# Substitutions in a minibinder against a HigA family antidote protein

The surface covered by the starting binder was a largely nonpolar patch of leucine, valine, methionine and tryptophan side chains, bordered by loops and charged residues. It belongs to an addiction module antidote protein of the HigA family, from Spirochaetota. The binder, a helical protein of 89 residues, lay against it mainly through its first helix.

Target sequence: MERKPSHPGELLLEEVMKPCGITVTAAAEALHVSRKQLSELVNQRCILTPEMAVRIGTWTRTSPEMWLGMQNTLSLWEARQQKRQPIQALAACKV

Starting binder: GGKNIKIQLKLMAKLVENFDDYKDVLDELEAMIEILKKDPKLDDPEDKKKLIEKLESFKKKAEEEMKDEPKLLEKLKKAADELIKILKQ

Backbone model:
Amino acid sequence: MERKPSHPGELLLEEVMKPCGITVTAAAEALHVSRKQLSELVNQRCILTPEMAVRIGTWTRTSPEMWLGMQNTLSLWEARQQKRQPIQALAACKV
Amino acid sequence: GGKNIKIQLKLMAKLVENFDDYKDVLDELEAMIEILKKDPKLDDPEDKKKLIEKLESFKKKAEEEMKDEPKLLEKLKKAADELIKILKQ
């Protein structure tokens, strides 16, 4: 049974901002985004874009690829929860 | 300037627990090894312990899922073992 992956906004809030005493306003200023944009991210109301992954990676001195990877994993998990018409696998083709 | 090791360890722990593509995990494992070789001192023993546990679980999952890609599986296991070795120093 696969658990829901973490939203990267949760990690940013709980593991970066709160431990360092950094407010949403201060983080938004540091990342050069609006307070609304950052608030939506840390409250898990929007996806983490590649642009934000680069900004956050620069700010925190961490890998942008890991931030974006967390979002991709969550986004795919959410897509897998959706009900859809069955799709048959493509037969192998020769190149 | 260097990477923020504390946050990077937490990111790695999340990645090996929940990921989409084994090749991406391999790339990040190799990057983490290089970071830690440059700065072998770690701040938080609990973060190290937590990551080691998740790396061991990751290896077991990879052995079960990647039987049909033995070259990639060997690279994944080698990278995970090297990182575990560094974390135990």

All structures and effects described here were computed, and none was measured experimentally. Each mutant was made from the template, meaning the best binder so far, and compared with it.

## Leucine 11 to glutamate, glutamate 28 to alanine

Changing leucine 11 to glutamate and glutamate 28 to alanine was predicted to impair binding. In helix 1, the binder's Leu11 had rested against the target's Leu11, Thr62, Met66 and Trp67. In helix 2, Glu28 had touched target Met66, close to the like-charged Glu65. The mutant could not be placed reliably and was dropped. Burying a charge may have been costly, but the two effects could not be separated.

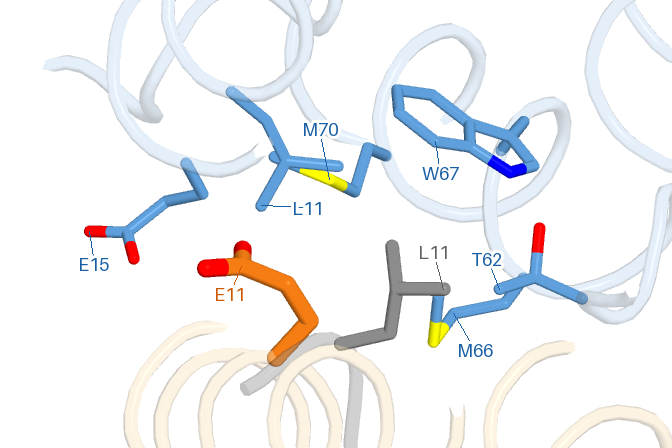
Leucine 11 to glutamate near target Leu11, Met66 and Trp67, with the old side chain gray, the new one orange and target residues blue. Here and below, any dashes link polar atoms that lie close in one sampled model; the description keeps to bonds found in a majority of the models.

## Isoleucine 7 to glutamine, leucine 11 to methionine

With isoleucine 7 changed to glutamine and leucine 11 to methionine, the modelled interaction got weaker. Ile7, in helix 1, had packed against target Val16 and Thr62, where a polar amide may fit poorly. No dependable pose emerged to test that idea, and the template stayed.

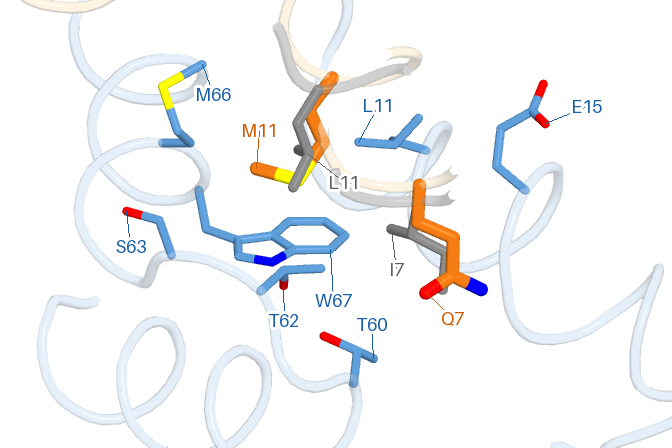
Isoleucine 7 to glutamine and leucine 11 to methionine, near target Leu11, Thr62 and Trp67.

## Asparagine 18 to proline

Replacing asparagine 18 with proline greatly improved the modelled interface. In the loop after helix 1, asparagine had contacted only target Pro5. Proline packed against Met1, Arg3 and Pro5 and formed backbone hydrogen bonds with Glu2 and Arg3. Binder Glu17 and Phe19 also engaged this N-terminal tail, while Asp20 left target Leu76 and Arg80. The rigid ring probably shaped the loop for pairing with the tail. This mutant became the template.

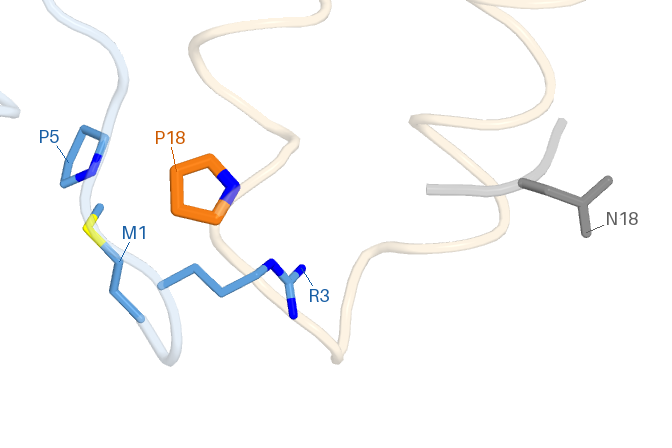
Asparagine 18 to proline beside target Met1, Arg3 and Pro5, with the old binder laid onto the new pose.

## Aspartate 20 to proline

The mutant with aspartate 20 changed to proline was predicted to bind worse. This loop aspartate had formed a salt bridge with target Arg3 and a backbone hydrogen bond with Glu2. Proline, which lacks both a charge and an amide hydrogen, merely packed against Glu2. Neighbouring hydrogen bonds to Arg3 also disappeared, and Asp20 was retained.

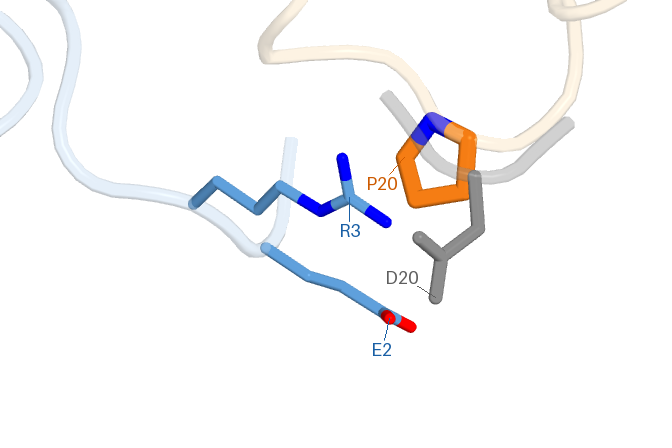
Aspartate 20 to proline beside target Glu2 and Arg3.

## Proline 18 to histidine

When proline 18 became histidine, the modelled interface deteriorated. Histidine touched target Glu2, Pro5 and Thr73 and kept the backbone bond to Arg3, but lost the one to Glu2 and the packing against Met1 and Arg3. A more flexible loop may have held the tail less well. Proline stayed.

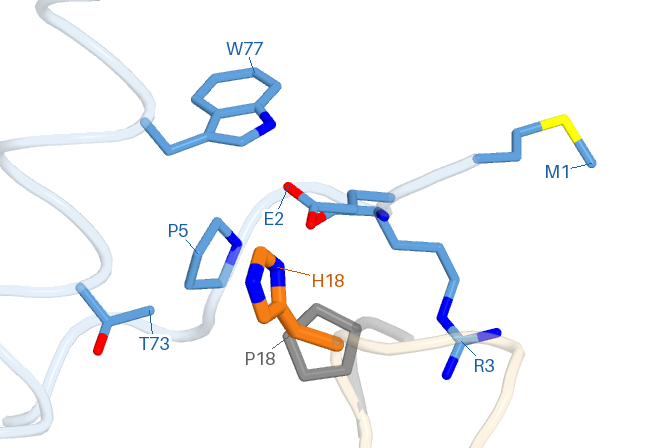
Proline 18 to histidine near target Met1, Glu2, Arg3, Pro5 and Thr73.

## Glutamine 8 to methionine

Substituting methionine for glutamine 8 strengthened the modelled interaction. From helix 1, glutamine had hydrogen-bonded to the backbone of target Ser63. Methionine instead lay against Thr62, Ser63 and Met66, suggesting that flexible nonpolar packing was worth more here than the hydrogen bond. Met8 was carried forward.

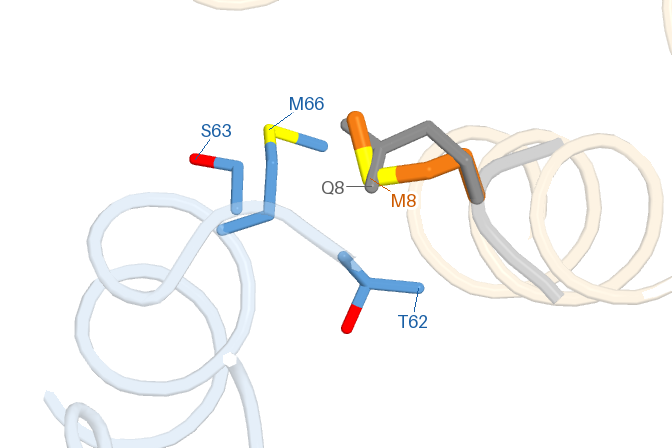
Glutamine 8 to methionine beside target Thr62, Ser63 and Met66.

## Asparagine 4 to threonine, phenylalanine 19 to arginine

Changing asparagine 4 to threonine and phenylalanine 19 to arginine was predicted to impair binding severely. Asn4, early in helix 1, had packed against target Arg61 and hydrogen-bonded to its backbone, while the loop residue Phe19 had covered target Met1. With no reliable pose, neither substitution could be singled out, and both were discarded.

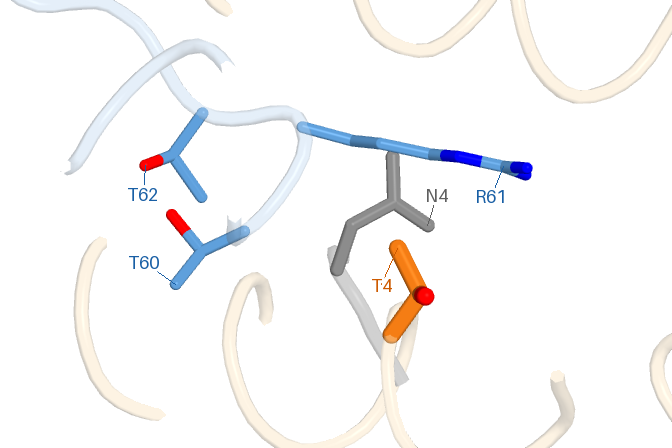
Asparagine 4 to threonine near target Thr60, Arg61 and Thr62.

## Lysine 10 to arginine, leucine 11 to glycine

A mutant changing lysine 10 to arginine and leucine 11 to glycine was predicted to bind better. Arginine preserved the lysine's salt bridge with target Glu15. Glycine gave up the leucine's packing and only grazed target Leu11, Met66 and Met70, while binder Ile7 gained contact with Trp67. Removing bulk may have let helix 1 settle differently, although the arginine could also have been responsible. Both entered the template.

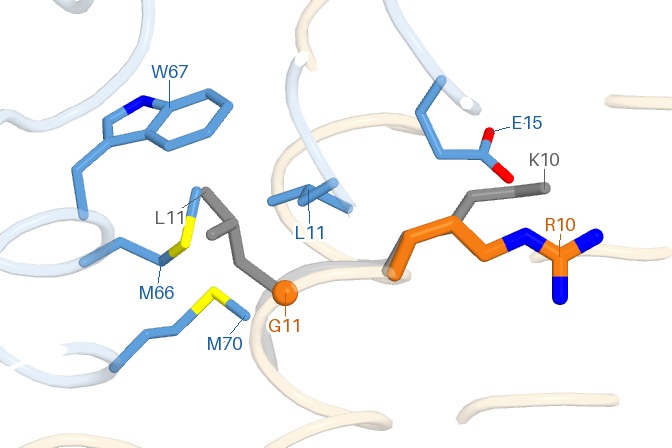
Lysine 10 to arginine and leucine 11 to glycine, near target Leu11, Glu15, Met66 and Met70.

## Serine 57 to aspartate

Turning serine 57 into aspartate left predicted binding essentially unchanged. Neither side chain made lasting contact with the target from this helix 3 position, and serine was kept.

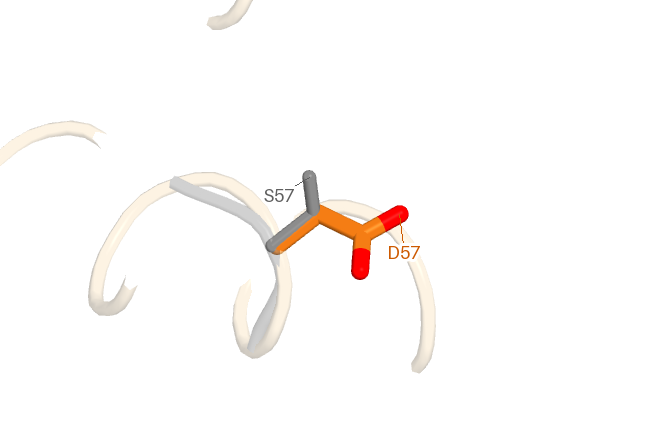
Serine 57 to aspartate, with no target residue close enough to be drawn.

## Lysine 14 to asparagine, phenylalanine 19 to leucine

The modelled interaction got much weaker on changing lysine 14 to asparagine and phenylalanine 19 to leucine. Lys14, in helix 1, had packed against target Ser6 and Met70 and formed a salt bridge with Glu10. Asparagine is short and uncharged, and leucine offers target Met1 no aromatic ring. Either might have mattered, but the mutant's position was uncertain, and it was set aside.

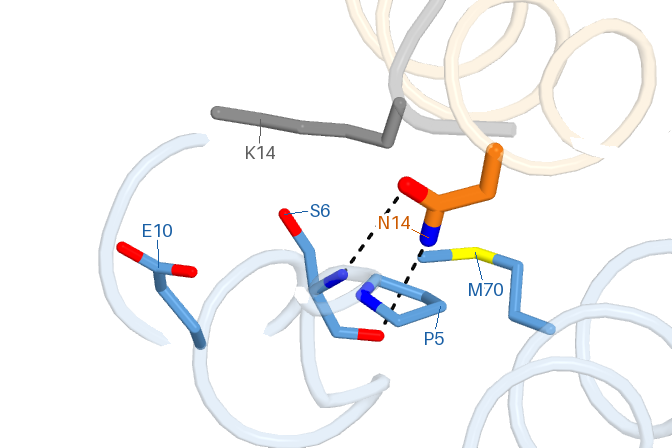
Lysine 14 to asparagine near target Ser6, Glu10 and Met70.

## Methionine 8 to phenylalanine, phenylalanine 19 to methionine

Changing methionine 8 to phenylalanine and phenylalanine 19 to methionine gave a mutant predicted to bind far worse. It had no trustworthy pose and was not kept. A rigid ring may have fitted poorly against target Thr62, Ser63 and Met66. Alternatively, Phe19 may have been needed on target Met1, since each mutant lacking it fared badly, though always alongside another substitution.

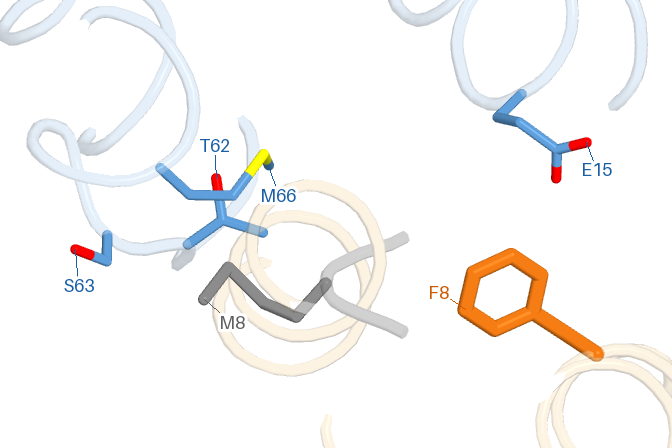
Methionine 8 to phenylalanine near target Thr62, Ser63 and Met66, with the mutant laid onto the template's pose.

## Glutamate 82 to aspartate

Shortening glutamate 82 to aspartate made no appreciable difference to the modelled interface. In helix 4, glutamate had only brushed target Ser63, so little was lost when aspartate made no steady contact. The template was unchanged.

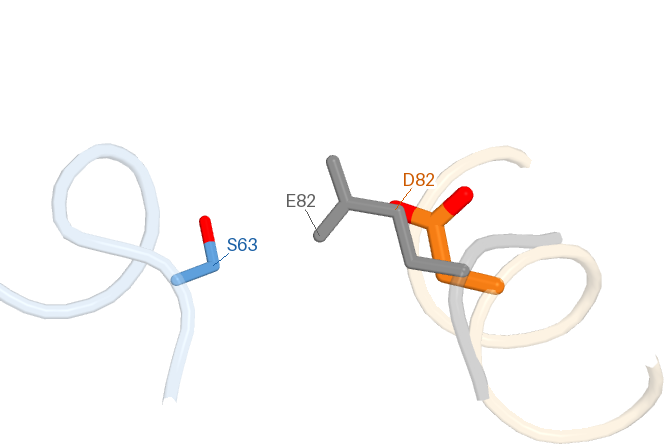
Glutamate 82 to aspartate near target Ser63.

## Glycine 11 to tryptophan, proline 18 to glutamine

With glycine 11 changed to tryptophan and proline 18 to glutamine, the modelled interface deteriorated sharply. Tryptophan reached target Met66 and Met70, but binder Met8 lost its packing, as though the large ring had propped the helix away. Glutamine hydrogen-bonded to target Glu2 but lost the proline's backbone bond there and its packing against Met1 and Arg3. Either could have done the damage, and neither was adopted.

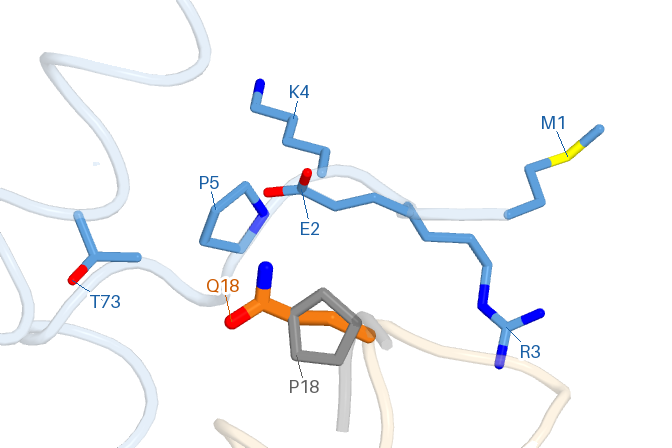
Proline 18 to glutamine near target Met1, Glu2, Arg3 and Pro5.

## Alanine 79 to leucine

Enlarging alanine 79 to leucine was predicted to improve binding. Alanine, in helix 4, had made no steady contact, whereas leucine reached target Met66, and binder Lys75 came to rest against Gly69. The longer nonpolar side chain probably filled space beside the methionine. Leu79 joined the template.

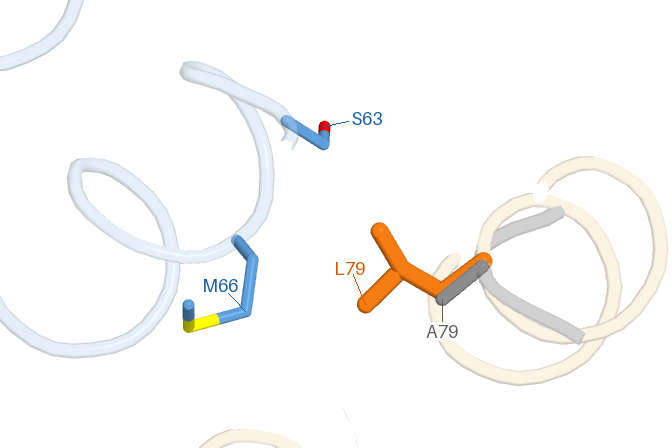
Alanine 79 to leucine near target Ser63 and Met66.

## Proline 18 to tyrosine, aspartate 20 to glutamate

The mutant changing proline 18 to tyrosine and aspartate 20 to glutamate was predicted to bind much worse. Tyrosine lay along target Arg3, Lys4 and Pro5 and hydrogen-bonded to Ser6, but the backbone pairing with Glu2 and Arg3 was gone. Glutamate, despite retaining the charge, lost the Arg3 salt bridge and all other steady contact. The loop's precise geometry seemed important, and the template stood.

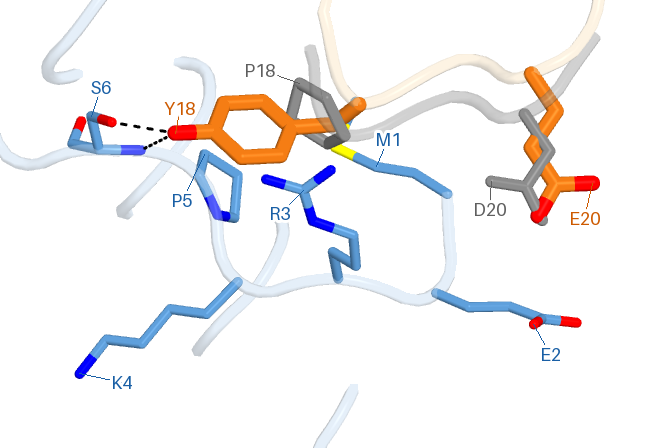
Proline 18 to tyrosine and aspartate 20 to glutamate, along target Met1 to Ser6.

## Lysine 3 to phenylalanine, lysine 75 to leucine

Changing lysine 3 to phenylalanine and lysine 75 to leucine made the modelled interaction stronger. At the start of helix 1, phenylalanine took over the lysine's contact with target Cys20, plausibly a better match for that nonpolar side chain. In helix 4, position 75 moved from target Gly69 to Glu65, which binder Lys78 now also touched. Both substitutions were kept, their separate contributions unknown.

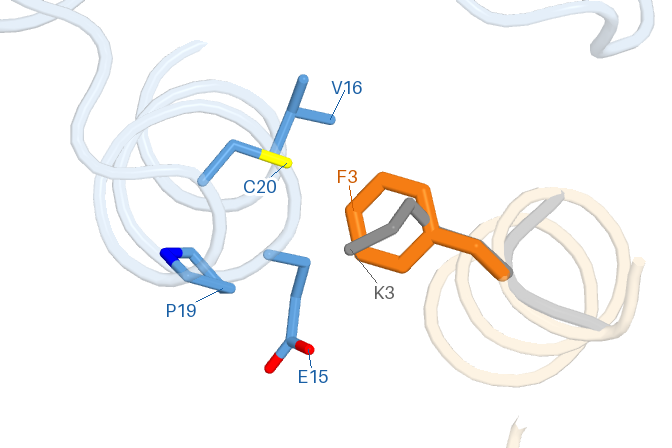
Lysine 3 to phenylalanine near target Val16, Pro19 and Cys20.

## Isoleucine 7 to valine, lysine 78 to proline

Predicted binding stayed about level when isoleucine 7 became valine and lysine 78 became proline. Valine preserved the packing against target Val16, Thr62 and Trp67. Proline lost the contact with Glu65, and binder Glu82 lost a hydrogen bond to Ser63, while Phe3 gained contact with Val16. These shifts may have been minor or may have cancelled, and the template was retained.

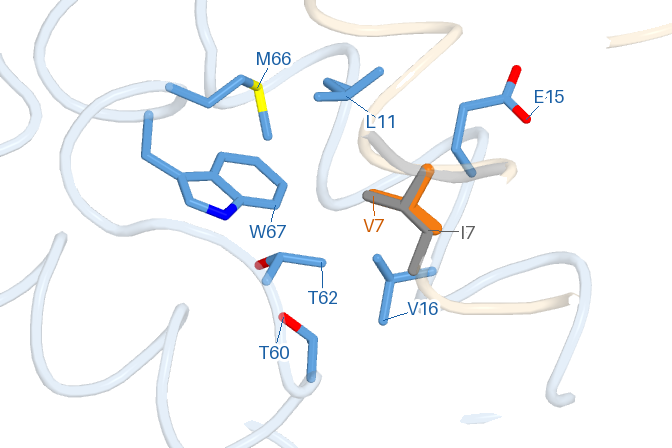
Isoleucine 7 to valine near target Val16, Thr62 and Trp67.

## The final design

The best binder carried Phe3, Met8, Arg10, Gly11, Pro18, Leu75 and Leu79. It had a confidently modelled interface and was predicted to bind far better than the starting design.

Final binder: GGFNIKIMLRGMAKLVEPFDDYKDVLDELEAMIEILKKDPKLDDPEDKKKLIEKLESFKKKAEEEMKDEPKLLELLKKLADELIKILKQ

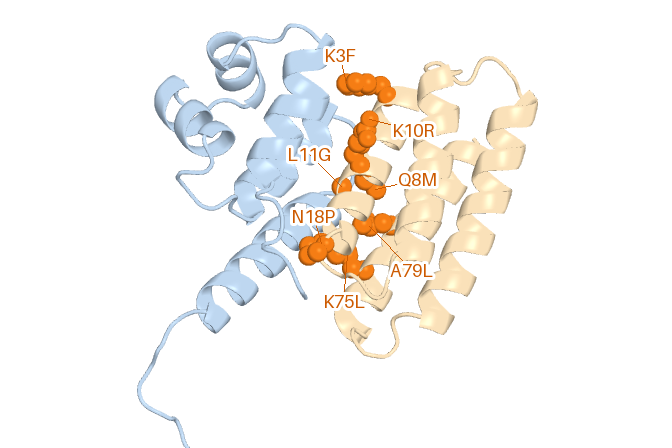
The final complex, with the target pale blue, the binder pale orange and side chains that differ from the start as orange spheres.

## What this target wants from a binder

The predictions favored a binder loop that paired with the target's N-terminal tail. Pro18 gave the largest gain, flanked by Phe19 on target Met1 and Asp20 bridging to target Arg3.

On the nonpolar patch, they favored a branched aliphatic residue at binder position 7, methionine at 8 and leucine at 79, together covering target Val16, Thr62, Met66 and Trp67. Glycine at 11, phenylalanine at 3 and leucine at 75 belonged to favorable pairs, so their individual worth was less certain. At the edges, the best model had a positive side chain at 10 facing target Glu15, Asn4 bonded to the backbone of target Arg61, and Lys14 against target Met70.

The predictions argued most directly against histidine at 18 and proline at 20. Paired substitutions also cautioned against other replacements at 18 to 20, a polar residue at 7, an aromatic ring at 8, and charge or great bulk at 11.